# Designing an antibody Fv against an mRNA interferase

The target was an mRNA interferase from the Parcubacteria group.

Target sequence: MPHIESYPKKGDIAWCTLNPIKGHEQSGLRPCVVISGSIFNQKTGTAVVCPITSKDKKDFYFRIVVETLTVKGFIMADQIRTVDWKERVIRIDGSVSVSALQKVYGTLSVLFDTV

Starting Fv, each chain numbered sequentially: VH: QVQLQESGPGLVAPSQSLSITCTVSGFSLTFYGVNWVRQPPGKGLEWLGMISYEGKTFYNSALKSRLSISKDNSKSQVFLKMNSLHTDDTARYYCAREEPLYLEYWGQGTTVTVSS VL: DIVLTQSPASLSASVGETVTITCRASGNIGLLLAWYQQKQGKSPQLLVYYAKMLADGVPSRFSGSGSGTQYSLKINSLQPDDFGSYYCQHLAPPKTFGGGTKLEIK

Modelled complex:
């Protein structure tokens, strides 16, 4: 089974097999940004990720753009998922910039209405 | 390298129309929207409107009847048009890239003088 | 439309002092607020987004705080480069600006 051999690191672009939820949230192999800390990922065998999509989302204003050599789209910070990375992460395909990751955390703070 | 540059007429007579072009580089208008902001001499910033990456437009409520924002993705250009100019429309006009809502990258601005 | 009221409209301070600028919104804006600095003759520069997130390259002596209708920008240990005008902005369309605060040396 082609799975990654070491834990994903914060900011990694991880290709994940995601389970179906419902509605227009689809399963299958999708690029995701790892937003959980590297030590947490290592110790727990899990990672928190945000999927990346190229699809238009009407009336959603929190679009964080990702443009790498192989991945182009928007980070969906409102679709946080916890995954077992040994089971779900097939490969790592570079990482997002520190700036992009900070924008994800900023968006999460607004979504959670934290102080 | 993200850049925005405004190009406008400089001097315009009252009652005429203003057209300003924002030319962008280092990013694609298919992924980012653009905002227009002006600043009259010695006064504060005034938001005029924006165009989203999908082409949806939003306008300052007080100026909506006189404003039109459009773009050409293939030319990397965003256009501001303002009709029925008054001397009060004398200002420095800026375009800025839409981040998720906030404005991180700004052009240098172009001055438009509406003379009576 | 949300109205943003900044105070004070102008402020004089010395290098090394700490200042606070406030921005009051006419309704709850849910942390959707940014702060910009503008030096004379220059374009505005982003300092803070989403009320408290520091923009890339901005020194840590700047900080934003607040929630609901009340927001503040704090500048610790003023430097000569900090003098200029400061604006808050509501981040949902229509994206109104506050009236500005001019920060002058002395």
């Amino acid at each position: 089974m082609p799975h990654i051999e070491s834990y994903p690191k914060k900011g990694d672009i991880a290709w994940c097999t995601l389970n179906p939820i419902k509605g227009h949230e689809q399963s299958g192999l999708r690029p995701c940004v790892v937003i959980s800390g590297s030590i947490f990922n290592q110790k727990t065998g899990t990672a928190v990720v945000c999927p990346i999509t190229s699809k238009d989302k009407k009336d959603f204003y929190f679009r964080i753009v990702v443009e790498t050599l192989t991945v182009k789209g928007f980070i969906m910070a409102d679709q946080i998922r916890t995954v077992d990375w040994k089971e779900r992460v097939i490969r790592i395909d570079g990482s997002v910039s520190v700036s992009a990751l900070q924008k994800v955390y900023g968006t999460l703070s607004v979504l959670f209405d934290t102080v | 390298q993200v850049q925005l540059q405004e190009s406008g007429p400089g001097l315009v007579a009252p009652s005429q129309s203003l057209s300003i072009t924002c030319t962008v580089s280092g990013f694609s208008l298919t992924f980012y929207g653009v905002n227009w902001v002006r600043q009259p001499p010695g006064k504060g910033l005034e938001w005029l409107g924006m165009i989203s990456y999908e082409g949806k437009t939003f306008y300052n409520s007080a100026l909506k009847s006189r404003l039109s924002i459009s773009k050409d993705n293939s030319k990397s250009q965003v256009f501001l048009k303002m009709n029925s100019l008054h001397t009060d429309d004398t200002a420095r006009y800026y375009c800025a890239r839409e981040e998720p809502l906030y404005l991180e990258y700004w052009g240098q601005g172009t001055t438009v003088t509406v003379s009576s | 439309d949300i109205v943003l009221t900044q105070s004070p409209a102008s402020l004089s301070a010395s290098v090394g002092e700490t200042v606070t600028i406030t921005c009051r919104a006419s309704g709850n804006i849910g942390l959707l607020l940014a702060w910009y600095q503008q030096k004379q003759g220059k374009s505005p520069q982003l300092l803070v987004y989403y009320a408290k997130m520091l923009a890339d390259g901005v020194p840590s002596r700047f900080s934003g705080s607040g929630s609901g209708t009340q927001y503040s920008l704090k500048i610790n240990s003023l430097q000569p480069d900090d003098f200029g005008s400061y604006y808050c902005q509501h981040l949902a369309p229509p994206k109104t600006f506050g009236g500005g605060t001019k920060l002058e040396i002395k």

Every structure and every change in binding described here came from computation, and none was measured.

## 1. Light Y49R

Here light Y49R lowered predicted binding relative to the starting design, the first baseline. Light Y49, a framework residue, had only grazed Q102 and K103 on a target helix. With arginine in its place, the complex could not be modelled reliably, so there were no new contacts to compare. A positive charge may have been unwelcome beside target K103, or the ring may have helped support the neighbouring light-chain loop. The tyrosine stayed.

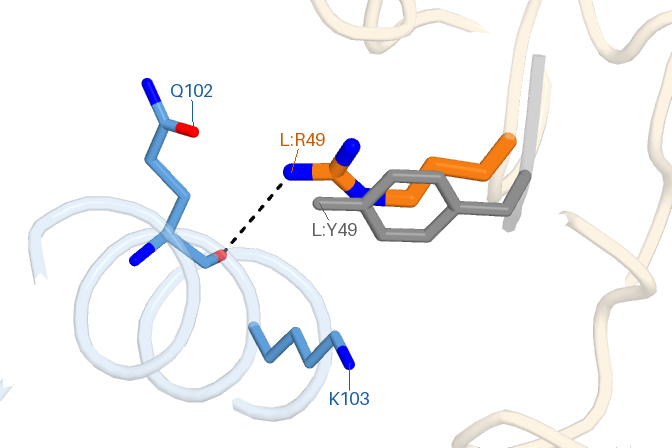
Light Y49R near target Q102 and K103, with the old side chain in gray, the new one in orange and target residues in blue. Each close-up shows one of several predicted models, with close polar atoms joined by dashes; the text goes by what most predictions agree on, which may be fewer bonds.

## 2. Heavy E54K

Under heavy E54K, the interface was predicted to become stronger. The glutamate, in CDR-H2, had made only marginal contact with target D56, whereas the lysine formed a hydrogen bond to that residue's backbone. Elsewhere, light M53 came to rest against target Q102.

Neighbouring carboxylates repel each other, so the swap plausibly removed an unfavourable pairing while supplying a hydrogen-bond donor on a long, flexible side chain. This design became the baseline.

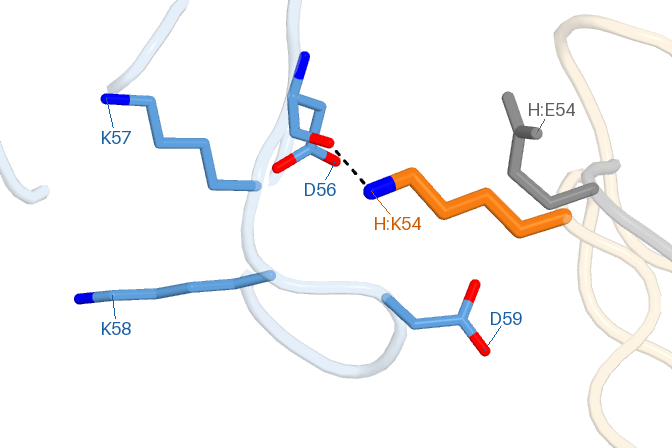
Heavy E54K beside target D56, K57, K58 and D59.

## 3. Heavy E104I

The modelled complex bearing heavy E104I was likely about as tight as the baseline. Heavy E104, in CDR-H3, had formed a salt bridge with target K103, and the isoleucine found no lasting partner on the target. Light M53 also lost touch with target Q102, while heavy P100 gained packing against target R63 and light K52 gained a hydrogen bond to the backbone of target V115.

The gains may have offset the losses, or the salt bridge may have been worth little, as is common when water competes for the charges. The swap was not kept.

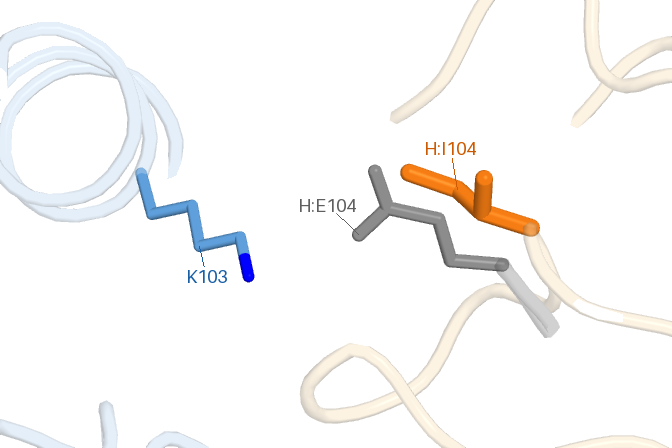
Heavy E104I with target K103.

## 4. Heavy P100S

Here heavy P100S raised predicted binding. The proline, in CDR-H3, had lain against target F62, and the serine instead formed a hydrogen bond to the backbone of target R63. Next door, heavy E99 gained packing against target I64 and V65, along with a hydrogen bond to the V65 backbone.

Proline restricts a loop's shape and has no amide hydrogen to donate. Serine is small, more flexible and able to donate hydrogen bonds, which probably let the loop settle along this stretch of target backbone. Heavy P100S joined heavy E54K in the baseline.

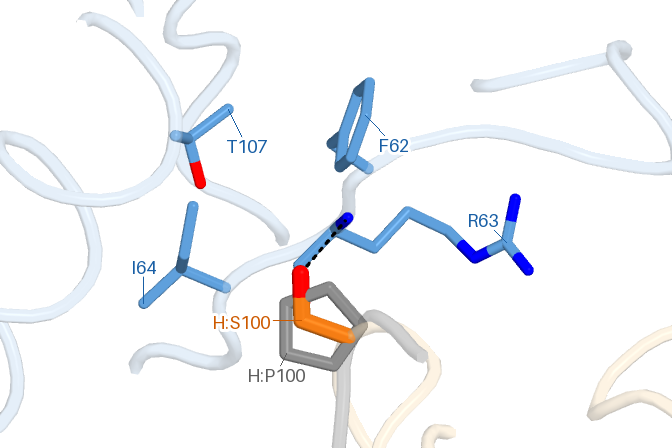
Heavy P100S among target F62, R63, I64 and T107.

## 5. Light L32I

Under light L32I, the computed interface became neither stronger nor weaker. At this CDR-L1 position, leucine and isoleucine both sat against target F62 and V110. The two side chains have the same size and differ in where they branch, a distinction this hydrophobic patch apparently tolerated. The baseline retained leucine.

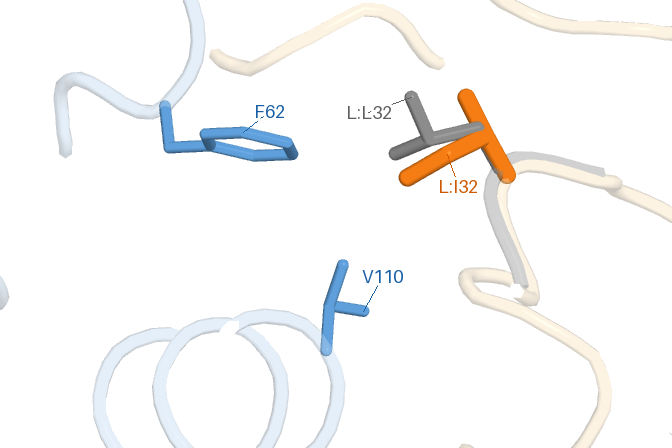
Light L32I next to target F62 and V110.

## 6. Light A92K

With light A92K, the complex was predicted to be tighter than the baseline. Neither alanine nor lysine held a consistent contact with the target from this CDR-L3 position. The differences appeared in CDR-H3, where heavy S100 gained packing against target F62 and heavy E99 lost its packing against target K103.

These contacts did not clearly explain the gain, although a small shift in how the Fv sat was one possibility. Light A92K was carried forward.

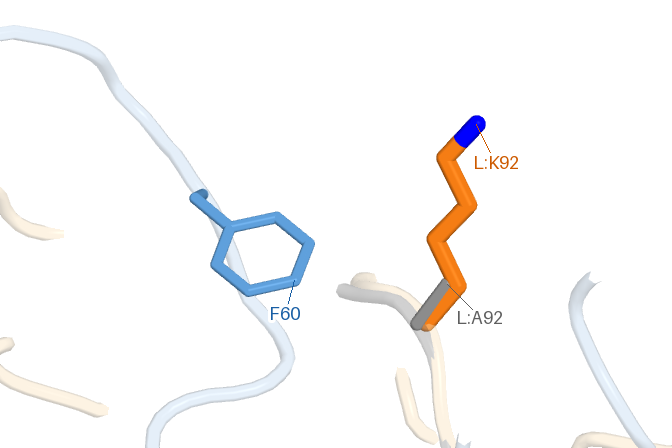
Light A92K with target F60.

## 7. Light G30E

Here light G30E kept predicted binding steady. The glycine in CDR-L1 had merely brushed target V110, and the glutamate did no more. The position seemed to lie at the rim of the interface, where an added charged side chain can remain in water at little cost or benefit. The baseline was unchanged.

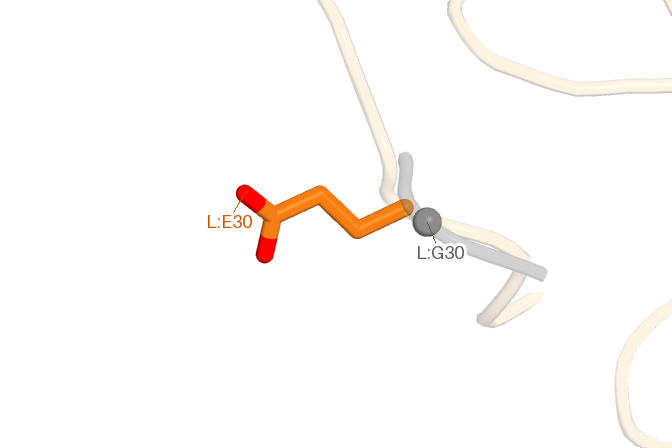
Light G30E, with no target residue close enough to be drawn.

## 8. Heavy F31V

Under heavy F31V, the modelled interface became weaker. The phenylalanine in CDR-H1 had spanned target V65 and F74. Valine still met V65 and made a hydrogen bond from its own backbone to target R63, but no longer reached F74.

Contacts also shifted in other loops. Heavy K54 lost its hydrogen bond to the target D56 backbone, heavy S100 lost its packing against target F62, and heavy E99 exchanged packing against target I64 for target K103. The large ring probably covered a hydrophobic surface that valine was too short to span, and may have steadied the neighbouring loops as well. Phenylalanine was retained.

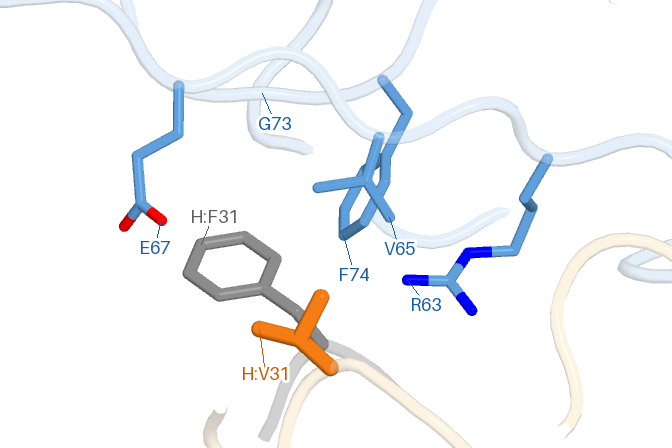
Heavy F31V facing target R63, V65, E67, G73 and F74.

## 9. Heavy S100P

The complex bearing heavy S100P was predicted to be far looser than the baseline. Serine had rested against target F62 and hydrogen-bonded to the backbone of target R63, including through its own backbone. With proline restored, no dependable binding arrangement emerged.

The direction agreed with design 4 and with proline's inability to donate a hydrogen bond. The loss was larger than the earlier gain, however, and proline had allowed a modelled complex before light A92K arrived. Its cost may therefore have depended on the rest of the sequence. Serine stayed.

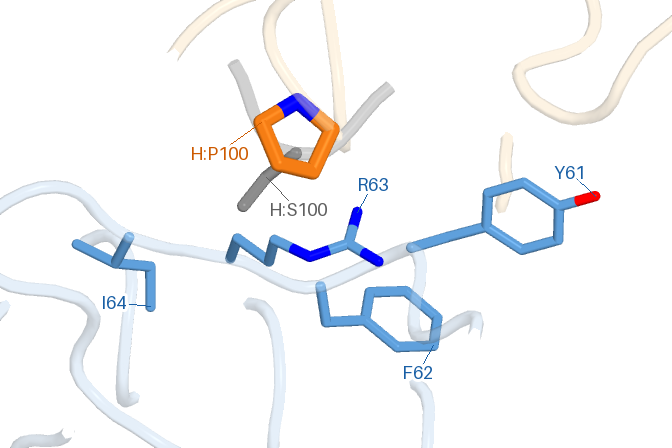
Heavy S100P laid onto the earlier design's pose, with target Y61, F62, R63 and I64.

## 10. Heavy Y32M

Here heavy Y32M reduced computed binding. Both tyrosine and methionine contacted target V65 from this CDR-H1 position. The backbone of heavy F31 gained a hydrogen bond to target R63, while heavy K54 traded its hydrogen bond to the target D56 backbone for packing against that residue.

Since the direct contact survived, the cause was uncertain. A rigid aromatic ring may have covered target V65, or braced its own loop, better than a flexible chain could. The swap was dropped.

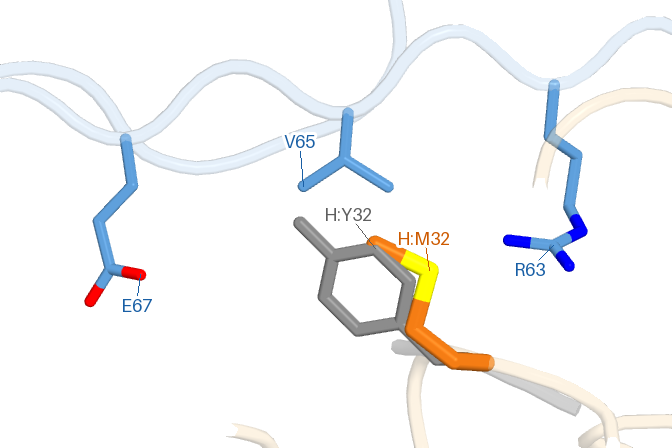
Heavy Y32M near target R63, V65 and E67.

## 11. Heavy Y102I

Under heavy Y102I, the interface was expected to become stronger. Isoleucine, like the tyrosine before it, leaned on target K103 from CDR-H3. Heavy E99 regained packing against that lysine, but the other changes looked unfavourable. Heavy R97 brought its positive charge near target K103, heavy K56 lost a salt bridge with target D59, and heavy S100 lost a hydrogen bond to the target R63 backbone.

The contacts alone thus did not account for the improvement. Perhaps the smaller hydrophobic side chain let the loop fit more closely around the hydrocarbon part of the lysine. This design became the baseline.

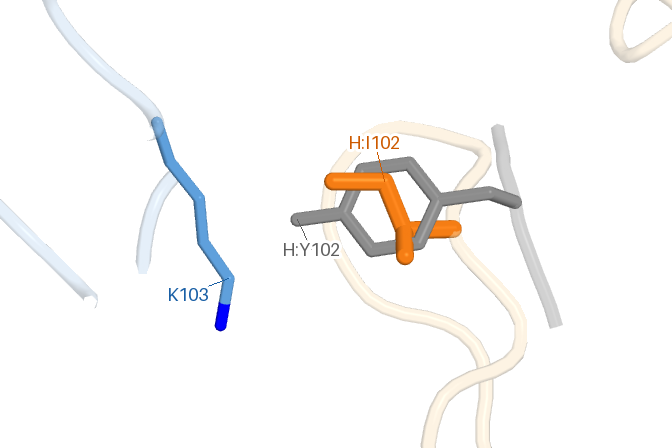
Heavy Y102I beside target K103.

## 12. Heavy S100Y

The modelled complex with heavy S100Y was likely much looser than the baseline. Serine had touched target F62, whereas tyrosine reached target Y61, F62, I64 and T107 and formed a hydrogen bond to T107. Meanwhile, heavy E99 lost its packing against target I64.

A wider set of contacts need not mean a better fit. The bulky ring may have crowded the space between the target's loop and helix and disturbed the seating of CDR-H3. Together with the proline results, this suggested a need for a small residue with an unconstrained backbone. The baseline kept serine.

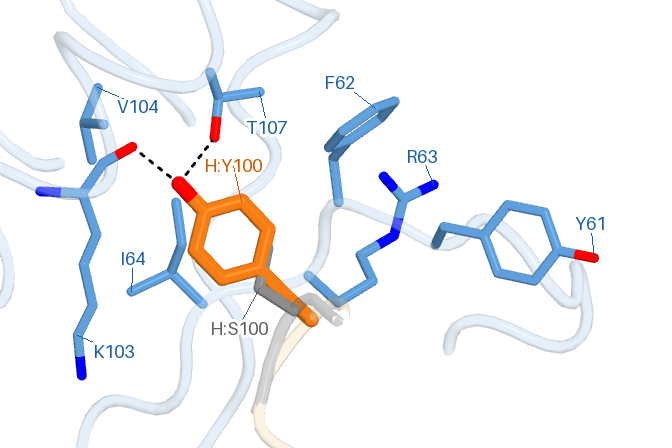
Heavy S100Y among target Y61, F62, R63, I64, K103, V104 and T107.

## 13. Light M53Y

Here light M53Y left predicted binding about where it was. Methionine and tyrosine each lay against target Q102 and G106 from CDR-L2. This face of the helix apparently had room for a ring but offered it no new partner. The swap was not carried forward.

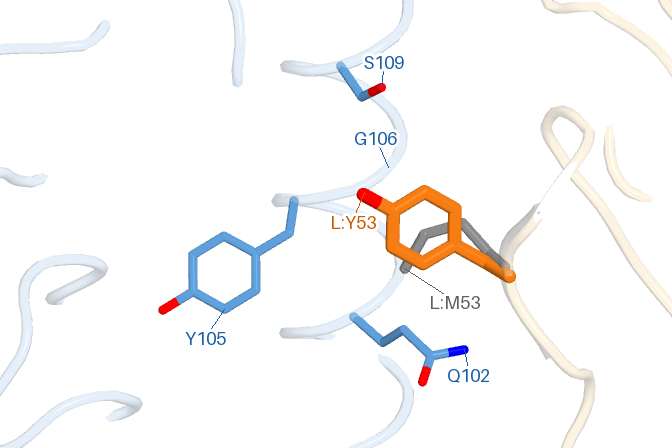
Light M53Y along target Q102, Y105, G106 and S109.

## 14. Heavy Y32T

Under heavy Y32T, the predicted interface became weaker. Tyrosine had packed against target V65, which the shorter threonine scarcely reached. Lost packing was a reasonable explanation here, but methionine had kept that contact and also fared worse. Taken together, the two swaps suggested that the ring's shape or rigidity mattered as well as its reach. Tyrosine remained.

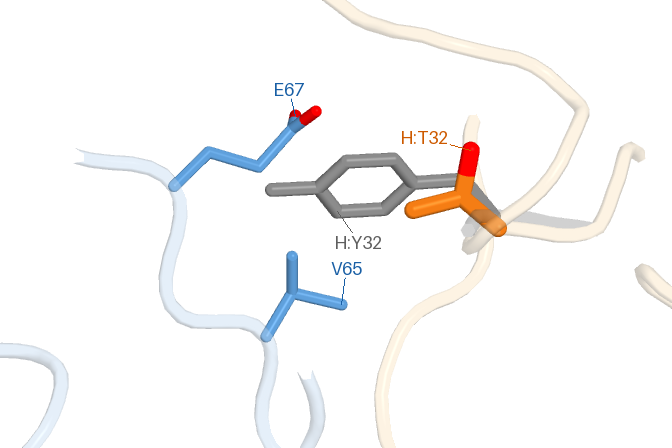
Heavy Y32T with target V65 and E67.

## 15. Heavy Y53I

The complex bearing heavy Y53I was predicted to be about as tight as the baseline. In CDR-H2, tyrosine had hydrogen-bonded to target D56 and R63 and rested on target R63 and F74. Isoleucine preserved the packing without those bonds. Elsewhere, the backbones of heavy S100 and target R63 formed a hydrogen bond, and heavy R97 was no longer close to target K103.

Packing may have been this position's main contribution, or the changes elsewhere may have compensated for the lost bonds. The baseline stood.

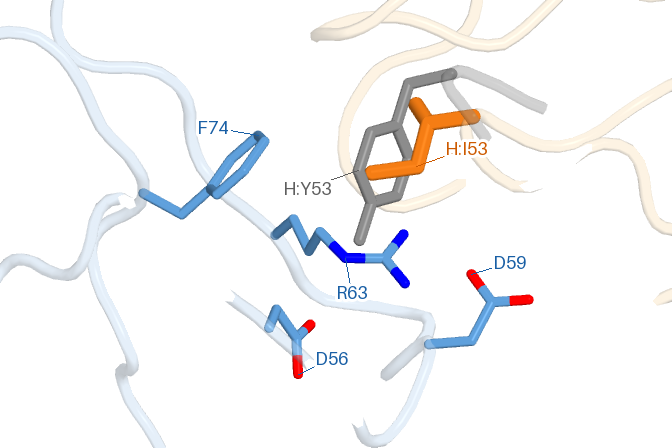
Heavy Y53I near target D56, D59, R63 and F74.

## The best design and what the target wanted

The best design was design 11, carrying heavy E54K + heavy P100S + heavy Y102I + light A92K. Its predicted binding was far better than that of the starting Fv, and its interface was modelled with confidence.

Final sequence: VH: QVQLQESGPGLVAPSQSLSITCTVSGFSLTFYGVNWVRQPPGKGLEWLGMISYKGKTFYNSALKSRLSISKDNSKSQVFLKMNSLHTDDTARYYCAREESLILEYWGQGTTVTVSS VL: DIVLTQSPASLSASVGETVTITCRASGNIGLLLAWYQQKQGKSPQLLVYYAKMLADGVPSRFSGSGSGTQYSLKINSLQPDDFGSYYCQHLKPPKTFGGGTKLEIK

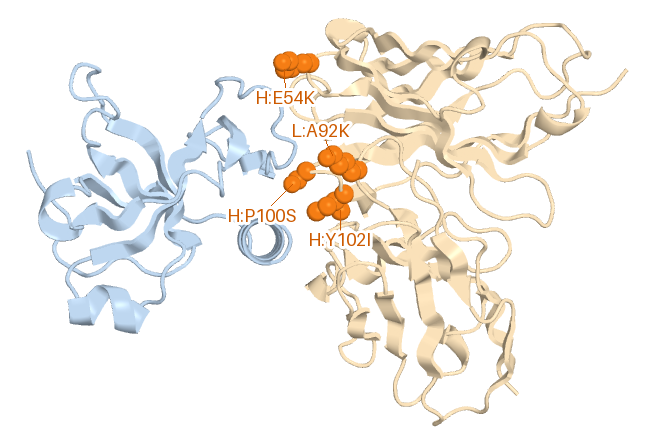
The whole final complex, with the target in pale blue, the binder in pale orange and side chains that differ from the start as orange spheres.

The predictions favoured a binder whose CDR-H3 lay along target Y61 to V65 while also reaching K103 on the helix. Heavy E99 linked these regions through a hydrogen bond to the target V65 backbone and a salt bridge with K103, and heavy L101 covered target Y61 and F62, though neither was tested by a swap. Small, flexible serine was preferred at heavy 100, and compact isoleucine over tyrosine at heavy 102.

Around this centre, the predictions favoured aromatic rings at heavy 31 and 32, over the patch formed by target V65 and F74. Lysine was preferred at heavy 54, which formed a salt bridge with target D56 in the final model, and at light 92, which by then touched target Y61. Light L31, L32, Y50 and M53 covered the target helix. Other hydrophobic side chains served about equally well at light 32, light 53 and heavy 53, and neither adding an acid at light 30 nor removing one at heavy 104 made a clear difference.

Above all, the predictions argued against proline or bulky tyrosine at heavy 100. They also disfavoured giving up the rings at heavy 31 and 32, and placing arginine at light 49 beside target K103.